# Side-chain replacements in a minibinder against NapD

The target is the NapD protein from Planctomycetota, or possibly one domain of it.

Target sequence: MPTSGLVITFESEISDRDELLRLLRADPMITVGVVQDNKCAIVLESDSKQQDREYWEWIRSLAGVADLQVAFIGFEEGPESEPPA

Starting binder: FSEEERELFKKADELLKKDEELRKVFRKNVKRMAKGATNEEALEKLYEEAVRDARAVLEKMMESGEATEEDVETAEAVLEHFAGVLLNMLRN

Predicted complex (target, then binder):
Amino acid sequence: MPTSGLVITFESEISDRDELLRLLRADPMITVGVVQDNKCAIVLESDSKQQDREYWEWIRSLAGVADLQVAFIGFEEGPESEPPA
Amino acid sequence: FSEEERELFKKADELLKKDEELRKVFRKNVKRMAKGATNEEALEKLYEEAVRDARAVLEKMMESGEATEEDVETAEAVLEHFAGVLLNMLRN
Repeated sequence: MPTSGLVITFESEISDRDELLRLLRADPMITVGVVQDNKCAIVLESDSKQQDREYWEWIRSLAGVADLQVAFIGFEEGPESEPPA
Repeated sequence: FSEEERELFKKADELLKKDEELRKVFRKNVKRMAKGATNEEALEKLYEEAVRDARAVLEKMMESGEATEEDVETAEAVLEHFAGVLLNMLRN
């Protein structure tokens, strides 16, 4: 099960930050950590490298998200770390 | 990622594949760091705990011949890198 450490940077004039945080906190694959100023630390634990990439793209696509920094990537778990195709 | 970061994370992936206990310890501690990094002192303490836990598992792996001193350096470097990103987040 891949694990990645991410830092989200929100847009400075964000009206929906609380809504974005609620969305992130509701996802069982995401652990929301410290929120400081316009940044938020999260840990993503997905089922595959492909799902990691899908989550990264999804988070970057959210309104109010200015940037997503991947601080680390780790943990390849056997066959589940490979694309299913 | 810089080339240095890509090399580090490649080494970390290879290391963490070796042992389930190491993966569990690493996962536990990165979540603790992310959630507990409310100030620089707390972050440093959590980083030190993360390194201690990882070293304990790695020392057992080294006794069995599954890991080397380089693997310890790799684990510490990944944890330090994440701690550095969190520290930068606290400062900015």

All structures and binding changes described here are computational predictions, not experimental observations.

## 1. Phe1Met + Asp13Ser + Glu66Leu

In the starting binder, Phe1 lay against target Val70 and Ile73. Asp13, in helix 1, grazed target Lys49, Phe75 and Glu76, while loop residue Glu66 had no lasting contact.

The variant was predicted to bind better and became the template for further replacements. Ser13 met target Phe75 and hydrogen-bonded to its backbone. Met1 kept only target Ile73, which binder Phe9 now also reached, and Leu66 stayed off the interface. Trading a carboxylate near an acidic loop for a small hydrogen-bonding group plausibly helped, though the three changes were not separated.

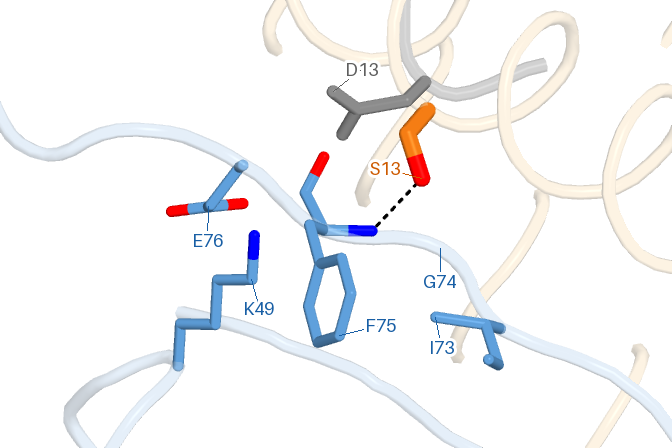
Asp13Ser near target Lys49, Phe75 and Glu76, with the old side chain gray, the new one orange and target residues blue. Each close-up shows one of several predicted models, with close polar atoms joined by dashes; the text counts only contacts that most of the models share.

## 2. Gly36Glu + Leu86Ile

Gly36, in helix 2, brushed target Val34, and Leu86, in helix 4, brushed target Ala41.

The pair ranked lower. Neither new residue held a contact. Binder Arg27 lost target Thr3 and binder Lys31 lost target Thr31, although binder Val85 gained target Val7. Replacing a flexible glycine may have disturbed helix 2.

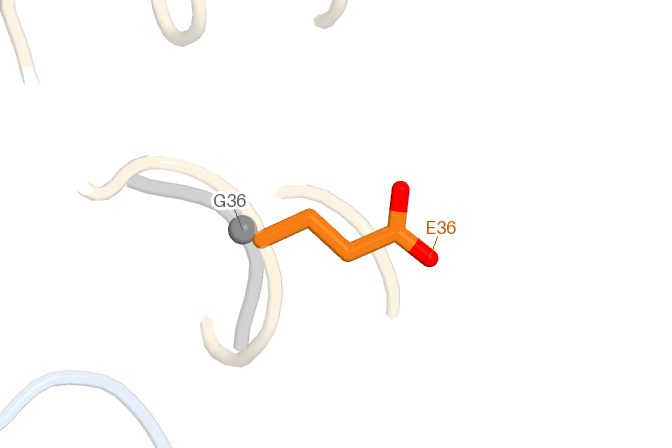
Gly36Glu, with no target residue close enough to be drawn.

## 3. Lys17Asn + Val78Ala

Lys17, in helix 1, formed a salt bridge with target Glu77. Val78, in helix 4, rested on target Phe72.

By the model, this variant was more likely to bind, and it became the template. Asn17 gave up the salt bridge but lay against target Glu76 and hydrogen-bonded to its backbone. Ala78 still reached target Phe72, and binder Met1 picked up target Val70. A short amide may hold this loop better than a flexible lysine, though the alanine could also have contributed.

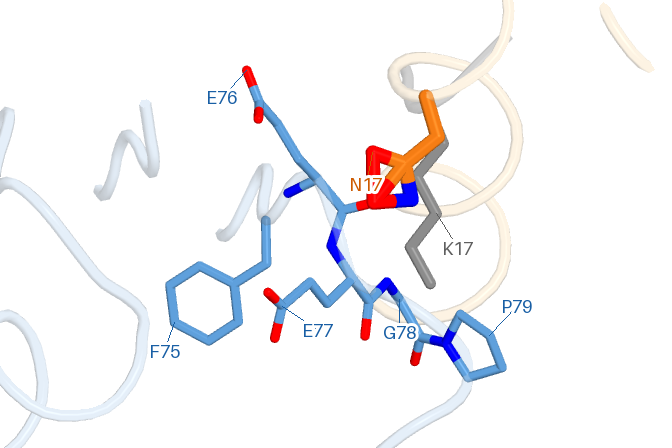
Lys17Asn beside target Phe75, Glu76 and Glu77.

## 4. Asn17Lys + Val25Ala

Asn17 carried the backbone hydrogen bond to target Glu76. Val25, in helix 2, had no regular contact.

Predicted binding was worse. The restored lysine only skimmed target Glu76, Glu77 and Gly78, without regaining its salt bridge, and Ala25 remained off the target. This supported a preference for asparagine at 17, although Val25Ala might have affected the binder's fold.

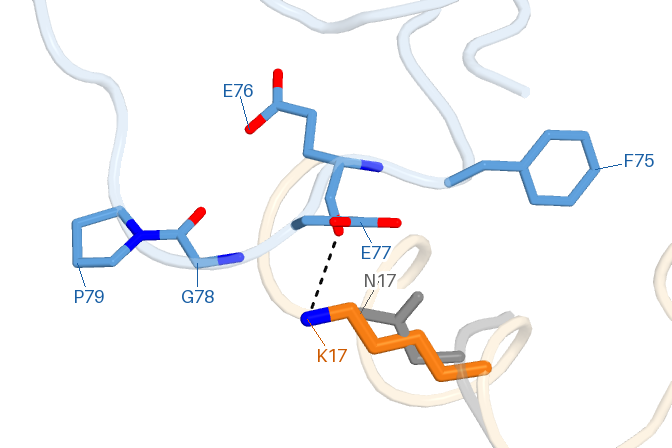
Asn17Lys alongside target Glu76, Glu77 and Gly78.

## 5. His81Gln + Leu86Tyr

In helix 4, His81 sat against target Ala71, and Leu86 was at the fringe of target Ala41.

These replacements were predicted to destabilize the complex. Tyr86 reached target Val7 and Ala41 and hydrogen-bonded to the backbone of target Ile42, and further contacts appeared elsewhere. However, Gln81 hardly met target Ala71, binder Val30 lost target Phe72, and binder Met1 lost target Val70. The additions apparently did not offset the looser fit around these residues.

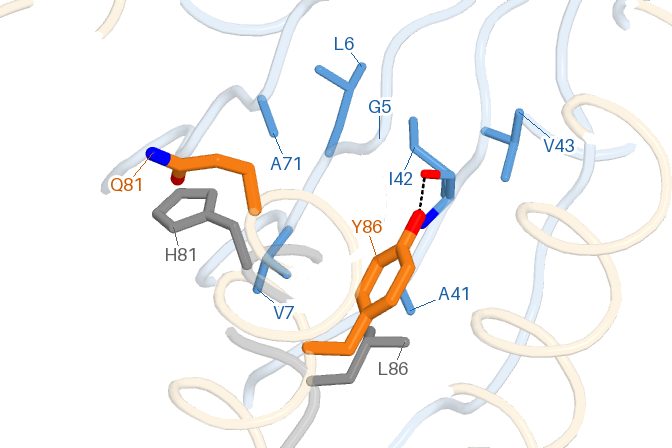
Leu86Tyr and His81Gln with target Val7, Ala41, Ile42 and Ala71.

## 6. Ser13Asn + Val30Ala + Met89Phe

Ser13 bonded to the backbone of target Phe75, and Val30, in helix 2, touched target Val43 and Phe72. Met89, in helix 4, spanned target Val7, Val34, Lys39, Cys40 and Ala41.

The variant ranked far lower. Asn13 lost the hydrogen bond, Ala30 withdrew from target Phe72 and only grazed Val43, and Phe89 exchanged target Val7 for Gln36. A rigid ring may fit less well than pliable methionine, but any of these losses could have mattered.

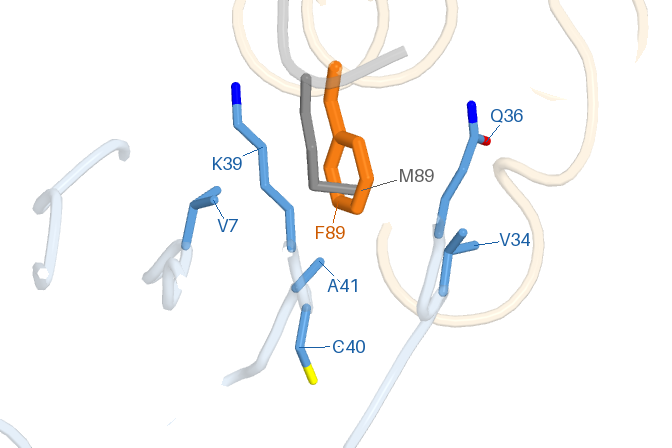
Met89Phe among target Val7, Val34, Gln36, Lys39, Cys40 and Ala41.

## 7. Val85Ile + Leu90Phe

Val85, in helix 4, contacted target Gln69 and Ala71. Nearby Leu90 lightly touched target Gln36.

The model made this variant less likely to bind. Ile85 kept the same partners and Phe90 settled against target Gln36, but binder Met89 lost target Val34 and binder Met1 lost target Val70. The added bulk may have nudged the methionine between them out of place.

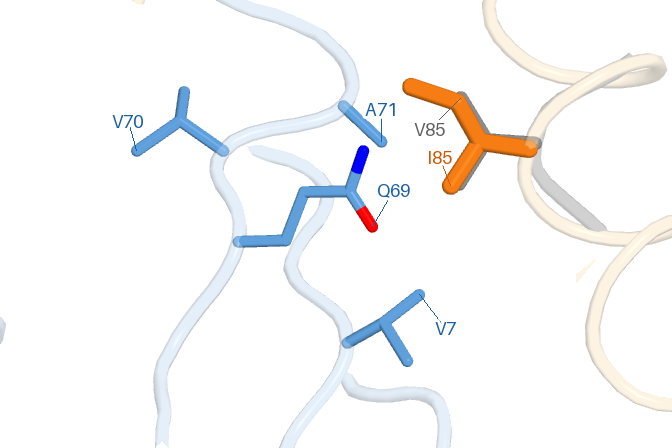
Val85Ile near target Val7, Gln69 and Ala71.

## 8. Lys10Ile + Arg23Lys + His81Phe

Lys10, in helix 1, had no stable target partner. Arg23, in helix 2, formed a salt bridge with target Glu76, and His81 touched target Ala71.

The variant was predicted to bind much worse. Ile10 made no contact, Phe81 retained target Ala71, and binder Met1 gained target Pro83. The clearest loss was the salt bridge: Lys23 kept the positive charge but scarcely reached the glutamate, suggesting that arginine's length and broad guanidinium group mattered.

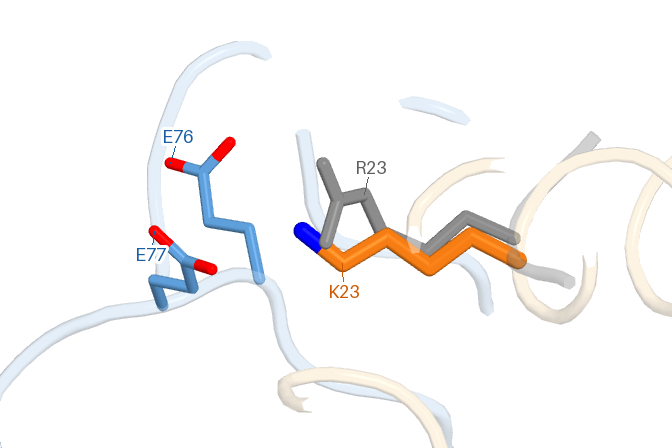
Arg23Lys near target Glu76 and Glu77.

## 9. Phe82Arg + Leu90Met

Phe82, in helix 4, covered target Gly5, Ala71 and Phe72. Leu90 just reached target Gln36.

A large destabilization was predicted. Arg82 retained only target Phe72, Met90 stayed as peripheral as the leucine, and binder Met1 moved from target Val70 to Ile73. Position 82 was the likelier cause. Glycine and alanine leave room for a flat ring, and a charged group is a poor substitute on such a nonpolar surface.

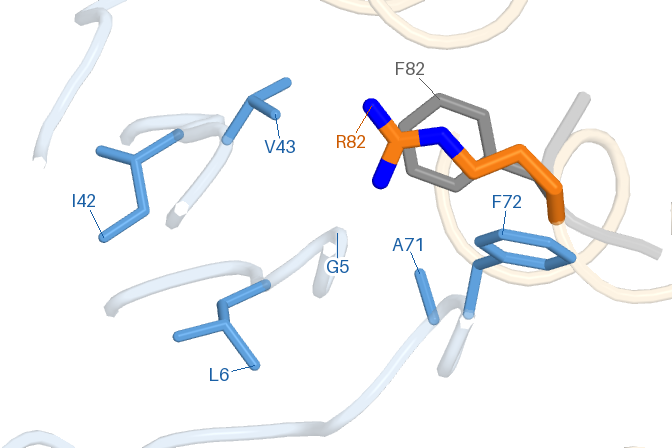
Phe82Arg facing target Gly5, Ala71 and Phe72.

## 10. Phe26Tyr + Thr38Met

Phe26, in helix 2, leaned on target Phe72, while loop residue Thr38 grazed target Val34.

This variant ranked below the template. Both positions kept their contacts, and only the often variable contact between binder Met1 and target Val70 disappeared. The contacts did not explain the drop.

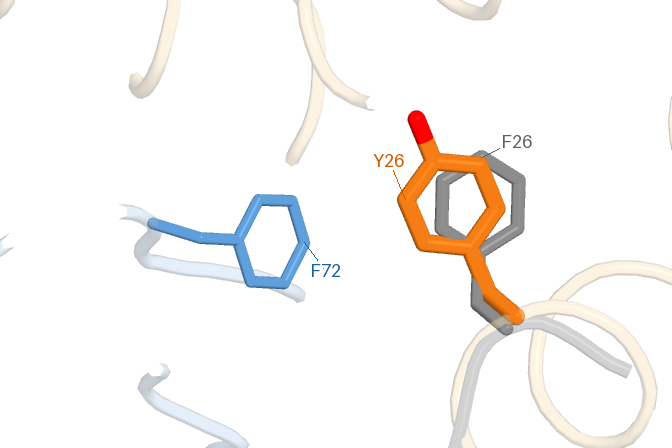
Phe26Tyr next to target Phe72.

## 11. Met1Val + Arg23Asp + Phe82Val

Met1 touched target Val70, Arg23 paired with target Glu76, and Phe82 lay over target Gly5, Ala71 and Phe72.

Binding became far less likely, by the model. Val1 kept its partner, but Asp23 left the target, as might be expected of an acid facing an acid. Val82 held only target Phe72. Binder Val30 also lost target Val43, and binder Ala78 lost target Phe72, so the smaller side chain may have loosened the surrounding cluster.

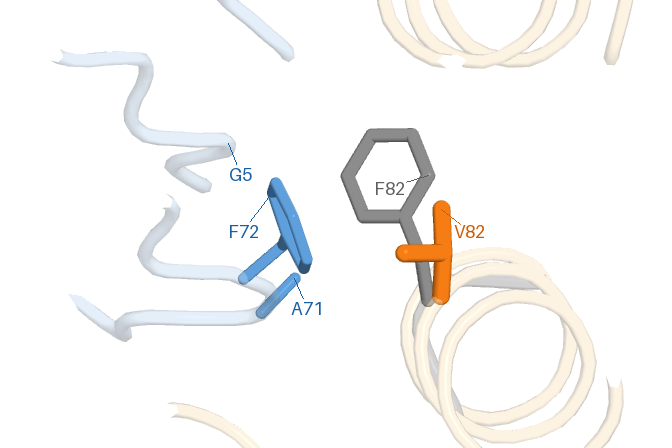
Phe82Val with target Gly5, Ala71 and Phe72.

## 12. Phe9Val + Lys35Arg

Phe9, in helix 1, stretched across target Ala71, Phe72 and Ile73. Lys35, in helix 2, touched target Thr31.

The ranking fell sharply. Arg35 preserved its contact, whereas Val9 reached only target Ile73. Binder Ser13 lost its hydrogen bond to target Phe75, and binder Met89 lost target Val34. Valine was probably too short to take over the ring's role along this strand.

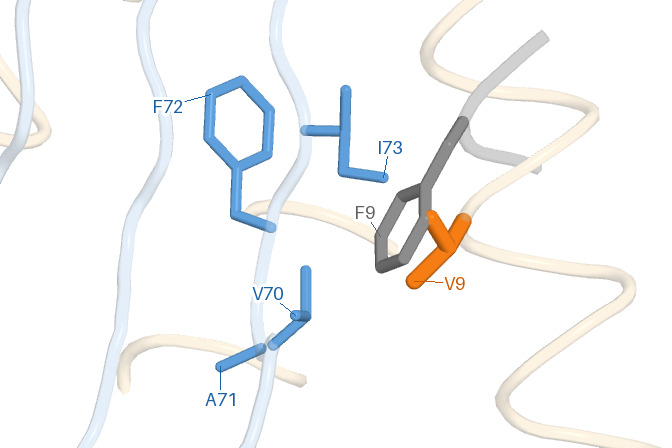
Phe9Val beside target Ala71, Phe72 and Ile73.

## 13. Phe9Ile + Leu16Gln + His81Thr

Phe9 met target Ala71 through Ile73. Leu16, also in helix 1, covered target Gly74, and His81 touched target Ala71.

Much worse binding was predicted. Ile9 retained only target Ile73, while Gln16 and Thr81 made just glancing contacts. All three changes thinned the cover over the same strand. Since isoleucine lost the same partners as valine, hydrophobicity alone seemed insufficient at position 9.

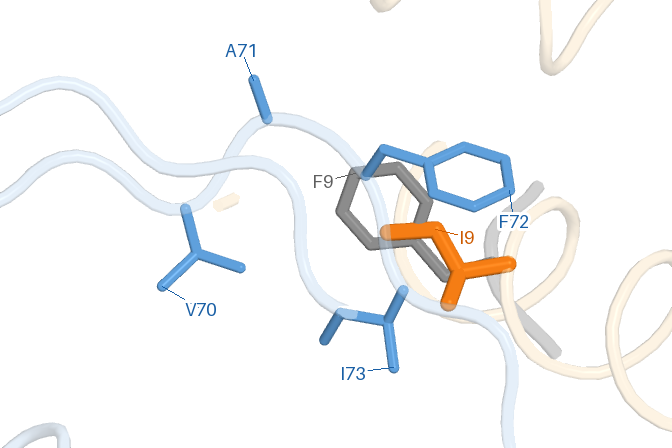
Phe9Ile against the target strand from Val70 to Ile73.

## 14. Lys31Asp + Thr38Trp + Met89Lys

Lys31, in helix 2, touched target Val43 and formed a salt bridge with target Glu45. Thr38 brushed target Val34, and Met89 occupied the patch around target Val7 and Ala41.

The variant ranked far lower, and the model could not place it reliably on the target, so new contacts could not be assigned. Charge reversal opposite the glutamate, a new charge in a largely nonpolar patch and a bulky tryptophan were all possible causes.

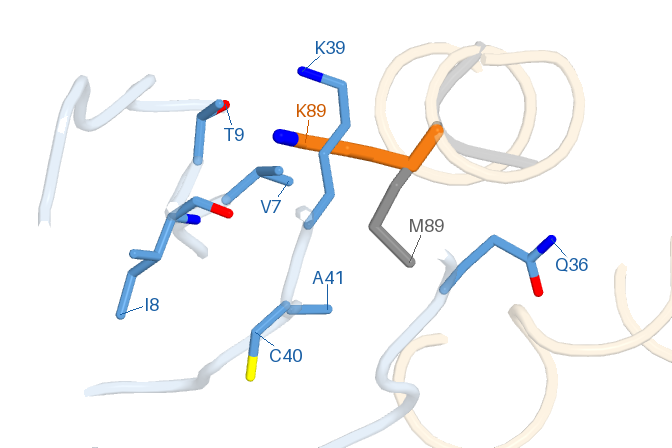
Met89Lys, overlaid on the template's pose, near target Val7, Lys39, Cys40 and Ala41.

## 15. Val30Pro + Ala34Leu + Gly36Phe

All three sites lay in helix 2. Val30 contacted target Val43 and Phe72, Ala34 shared a backbone-to-backbone hydrogen bond with target Val34, and Gly36 grazed that same valine.

This combination was far less likely to bind, by the model, and its position on the target was uncertain. Proline, which cannot donate a backbone hydrogen bond, may have distorted the helix. The two larger side chains may also have crowded a close approach.

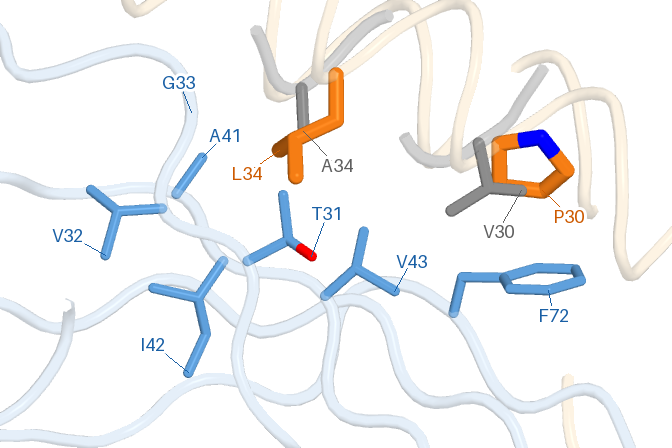
Ala34Leu and Val30Pro near target Gly33, Ala41, Val43 and Phe72.

## 16. Asn17Pro + Ala34Asn + Phe82Asn

Asn17 and Ala34 hydrogen-bonded to the backbones of target Glu76 and Val34, respectively. Phe82 covered target Gly5, Ala71 and Phe72.

The complex was predicted to be greatly destabilized. Pro17 touched target Glu76 and Glu77 without the hydrogen bond. Asn34 kept its backbone bond, added one to target Ile42 and reached target Ala41 and Val43, while binder Val30 lost Val43. Asn82 and binder His81 both bonded to the backbone of target Ala71, but target Gly5 was uncovered. The extra polar bonds apparently could not make up for losing the ring and the loop bond.

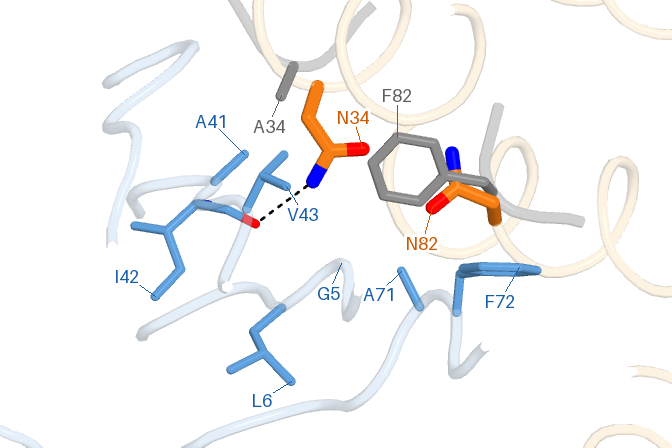
Ala34Asn and Phe82Asn with target Gly5, Ile42, Val43, Ala71 and Phe72.

## 17. Leu16Glu + Asn17Leu

At these neighboring sites, Leu16 rested on target Gly74 and Asn17 bonded to the backbone of target Glu76.

The pair was predicted to bind worse. Glu16 only skimmed target Phe72, Gly74 and Phe75, and Leu17 touched target Phe75 and Glu77 without a hydrogen bond. The template's order, nonpolar against the strand and polar against the loop, seemed the better match.

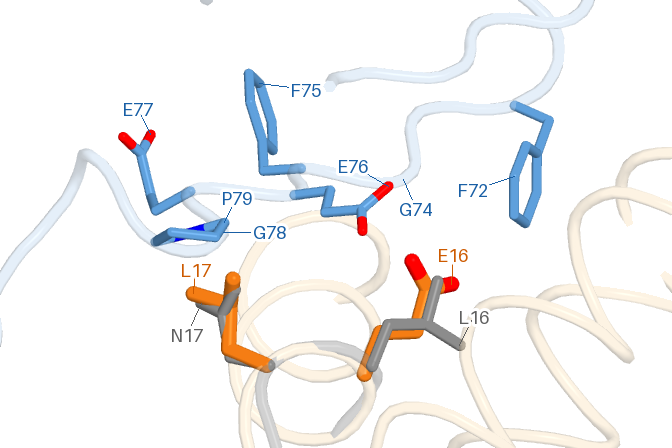
Asn17Leu and Leu16Glu along target Phe72 and Gly74 through Glu77.

## 18. Ser13His + Leu16Tyr + Phe82Asp

Ser13 bonded to the backbone of target Phe75, Leu16 covered target Gly74, and Phe82 spanned target Gly5, Ala71 and Phe72.

The variant fell far below the template in rank, and the binder shifted on the target. His13 and Tyr16 both met target Phe75 without hydrogen bonds, and Asp82 kept only target Phe72. Binder Phe9 lost target Ala71 and Phe72, while binder Phe26 gained target Thr3, Gly74 and Phe75. Added bulk in helix 1 and a charge in place of the ring may together have displaced the binder.

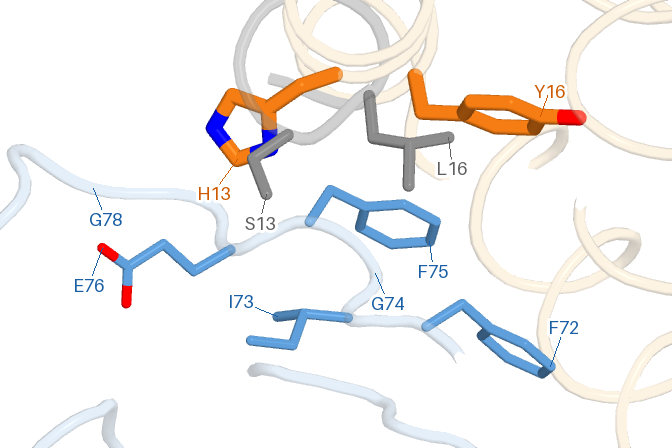
Ser13His and Leu16Tyr near target Gly74, Phe75 and Glu76.

## 19. Phe9Lys + Arg23His + Lys35Glu

Phe9 lay across target Ala71, Phe72 and Ile73, Arg23 paired with target Glu76, and Lys35 touched target Thr31.

Predicted binding was much worse. Lys9 hydrogen-bonded to the backbone of target Val70 and kept Ala71 and Ile73, but missed Phe72. His23 hydrogen-bonded to target Thr3 and touched Phe75 and Glu76 without a salt bridge, while Glu35 retained its contact. The new hydrogen bonds seemingly did not compensate for the lost aromatic contact and charge pair.

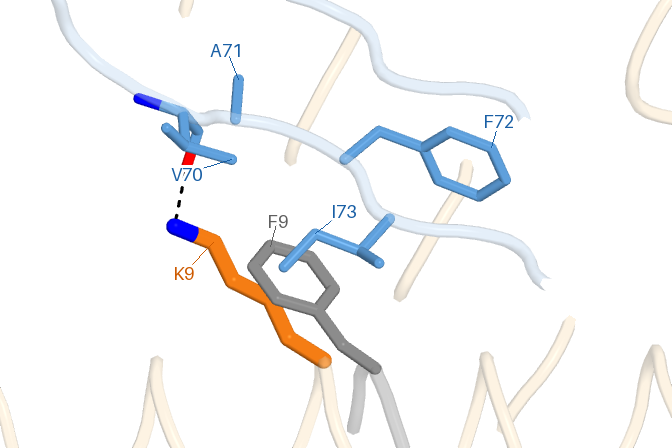
Phe9Lys beside target Val70, Ala71, Phe72 and Ile73.

## The resulting design and what the predictions favor

The best design was variant 3, carrying Phe1Met + Asp13Ser + Lys17Asn + Glu66Leu + Val78Ala. It ranked far higher than the starting binder, and its interface was predicted with confidence.

Final binder: MSEEERELFKKASELLNKDEELRKVFRKNVKRMAKGATNEEALEKLYEEAVRDARAVLEKMMESGLATEEDVETAEAALEHFAGVLLNMLRN

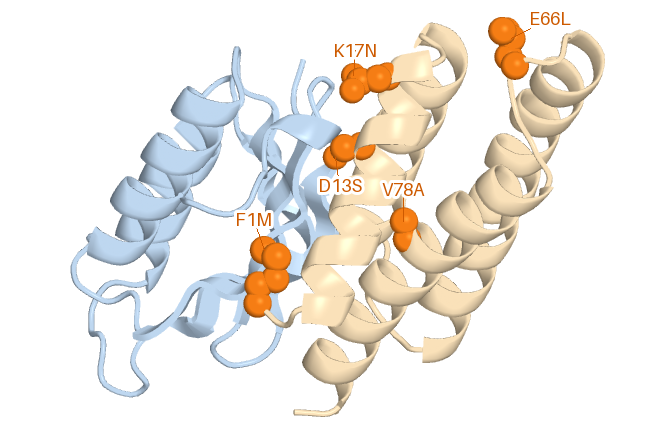
The whole final complex, with the target pale blue, the binder pale orange and side chains that differ from the start as orange spheres.

Most positions were changed only in combination, so their individual roles remain inferences. The predictions favor a nonpolar cluster over target Ala71 to Gly74, built on binder Phe9 and Phe82 and supported by Leu16, Phe26, Val30, Ala78, His81 and Val85. Every variant that replaced either of the two main rings ranked far lower. Flexible, nonpolar binder Met89 suits the adjoining patch around target Val7 and Ala41.

At the edges, the predictions favor small polar side chains, binder Ser13 and Asn17, bonding to the backbones of target Phe75 and Glu76. They also favor positive charges opposite the glutamates: binder Arg23 for target Glu76, and binder Arg27 and Lys31 for target Glu45. Binder Ala34 and Gly36 appear best left small where helix 2 approaches target Val34.

The changes to avoid, by the model, are smaller or polar side chains in the nonpolar cluster, acids facing the target's glutamates, proline at interface positions in helices, and extra bulk at close approaches. New hydrogen bonds did not rescue any variant that gave up binder Phe9 or Phe82.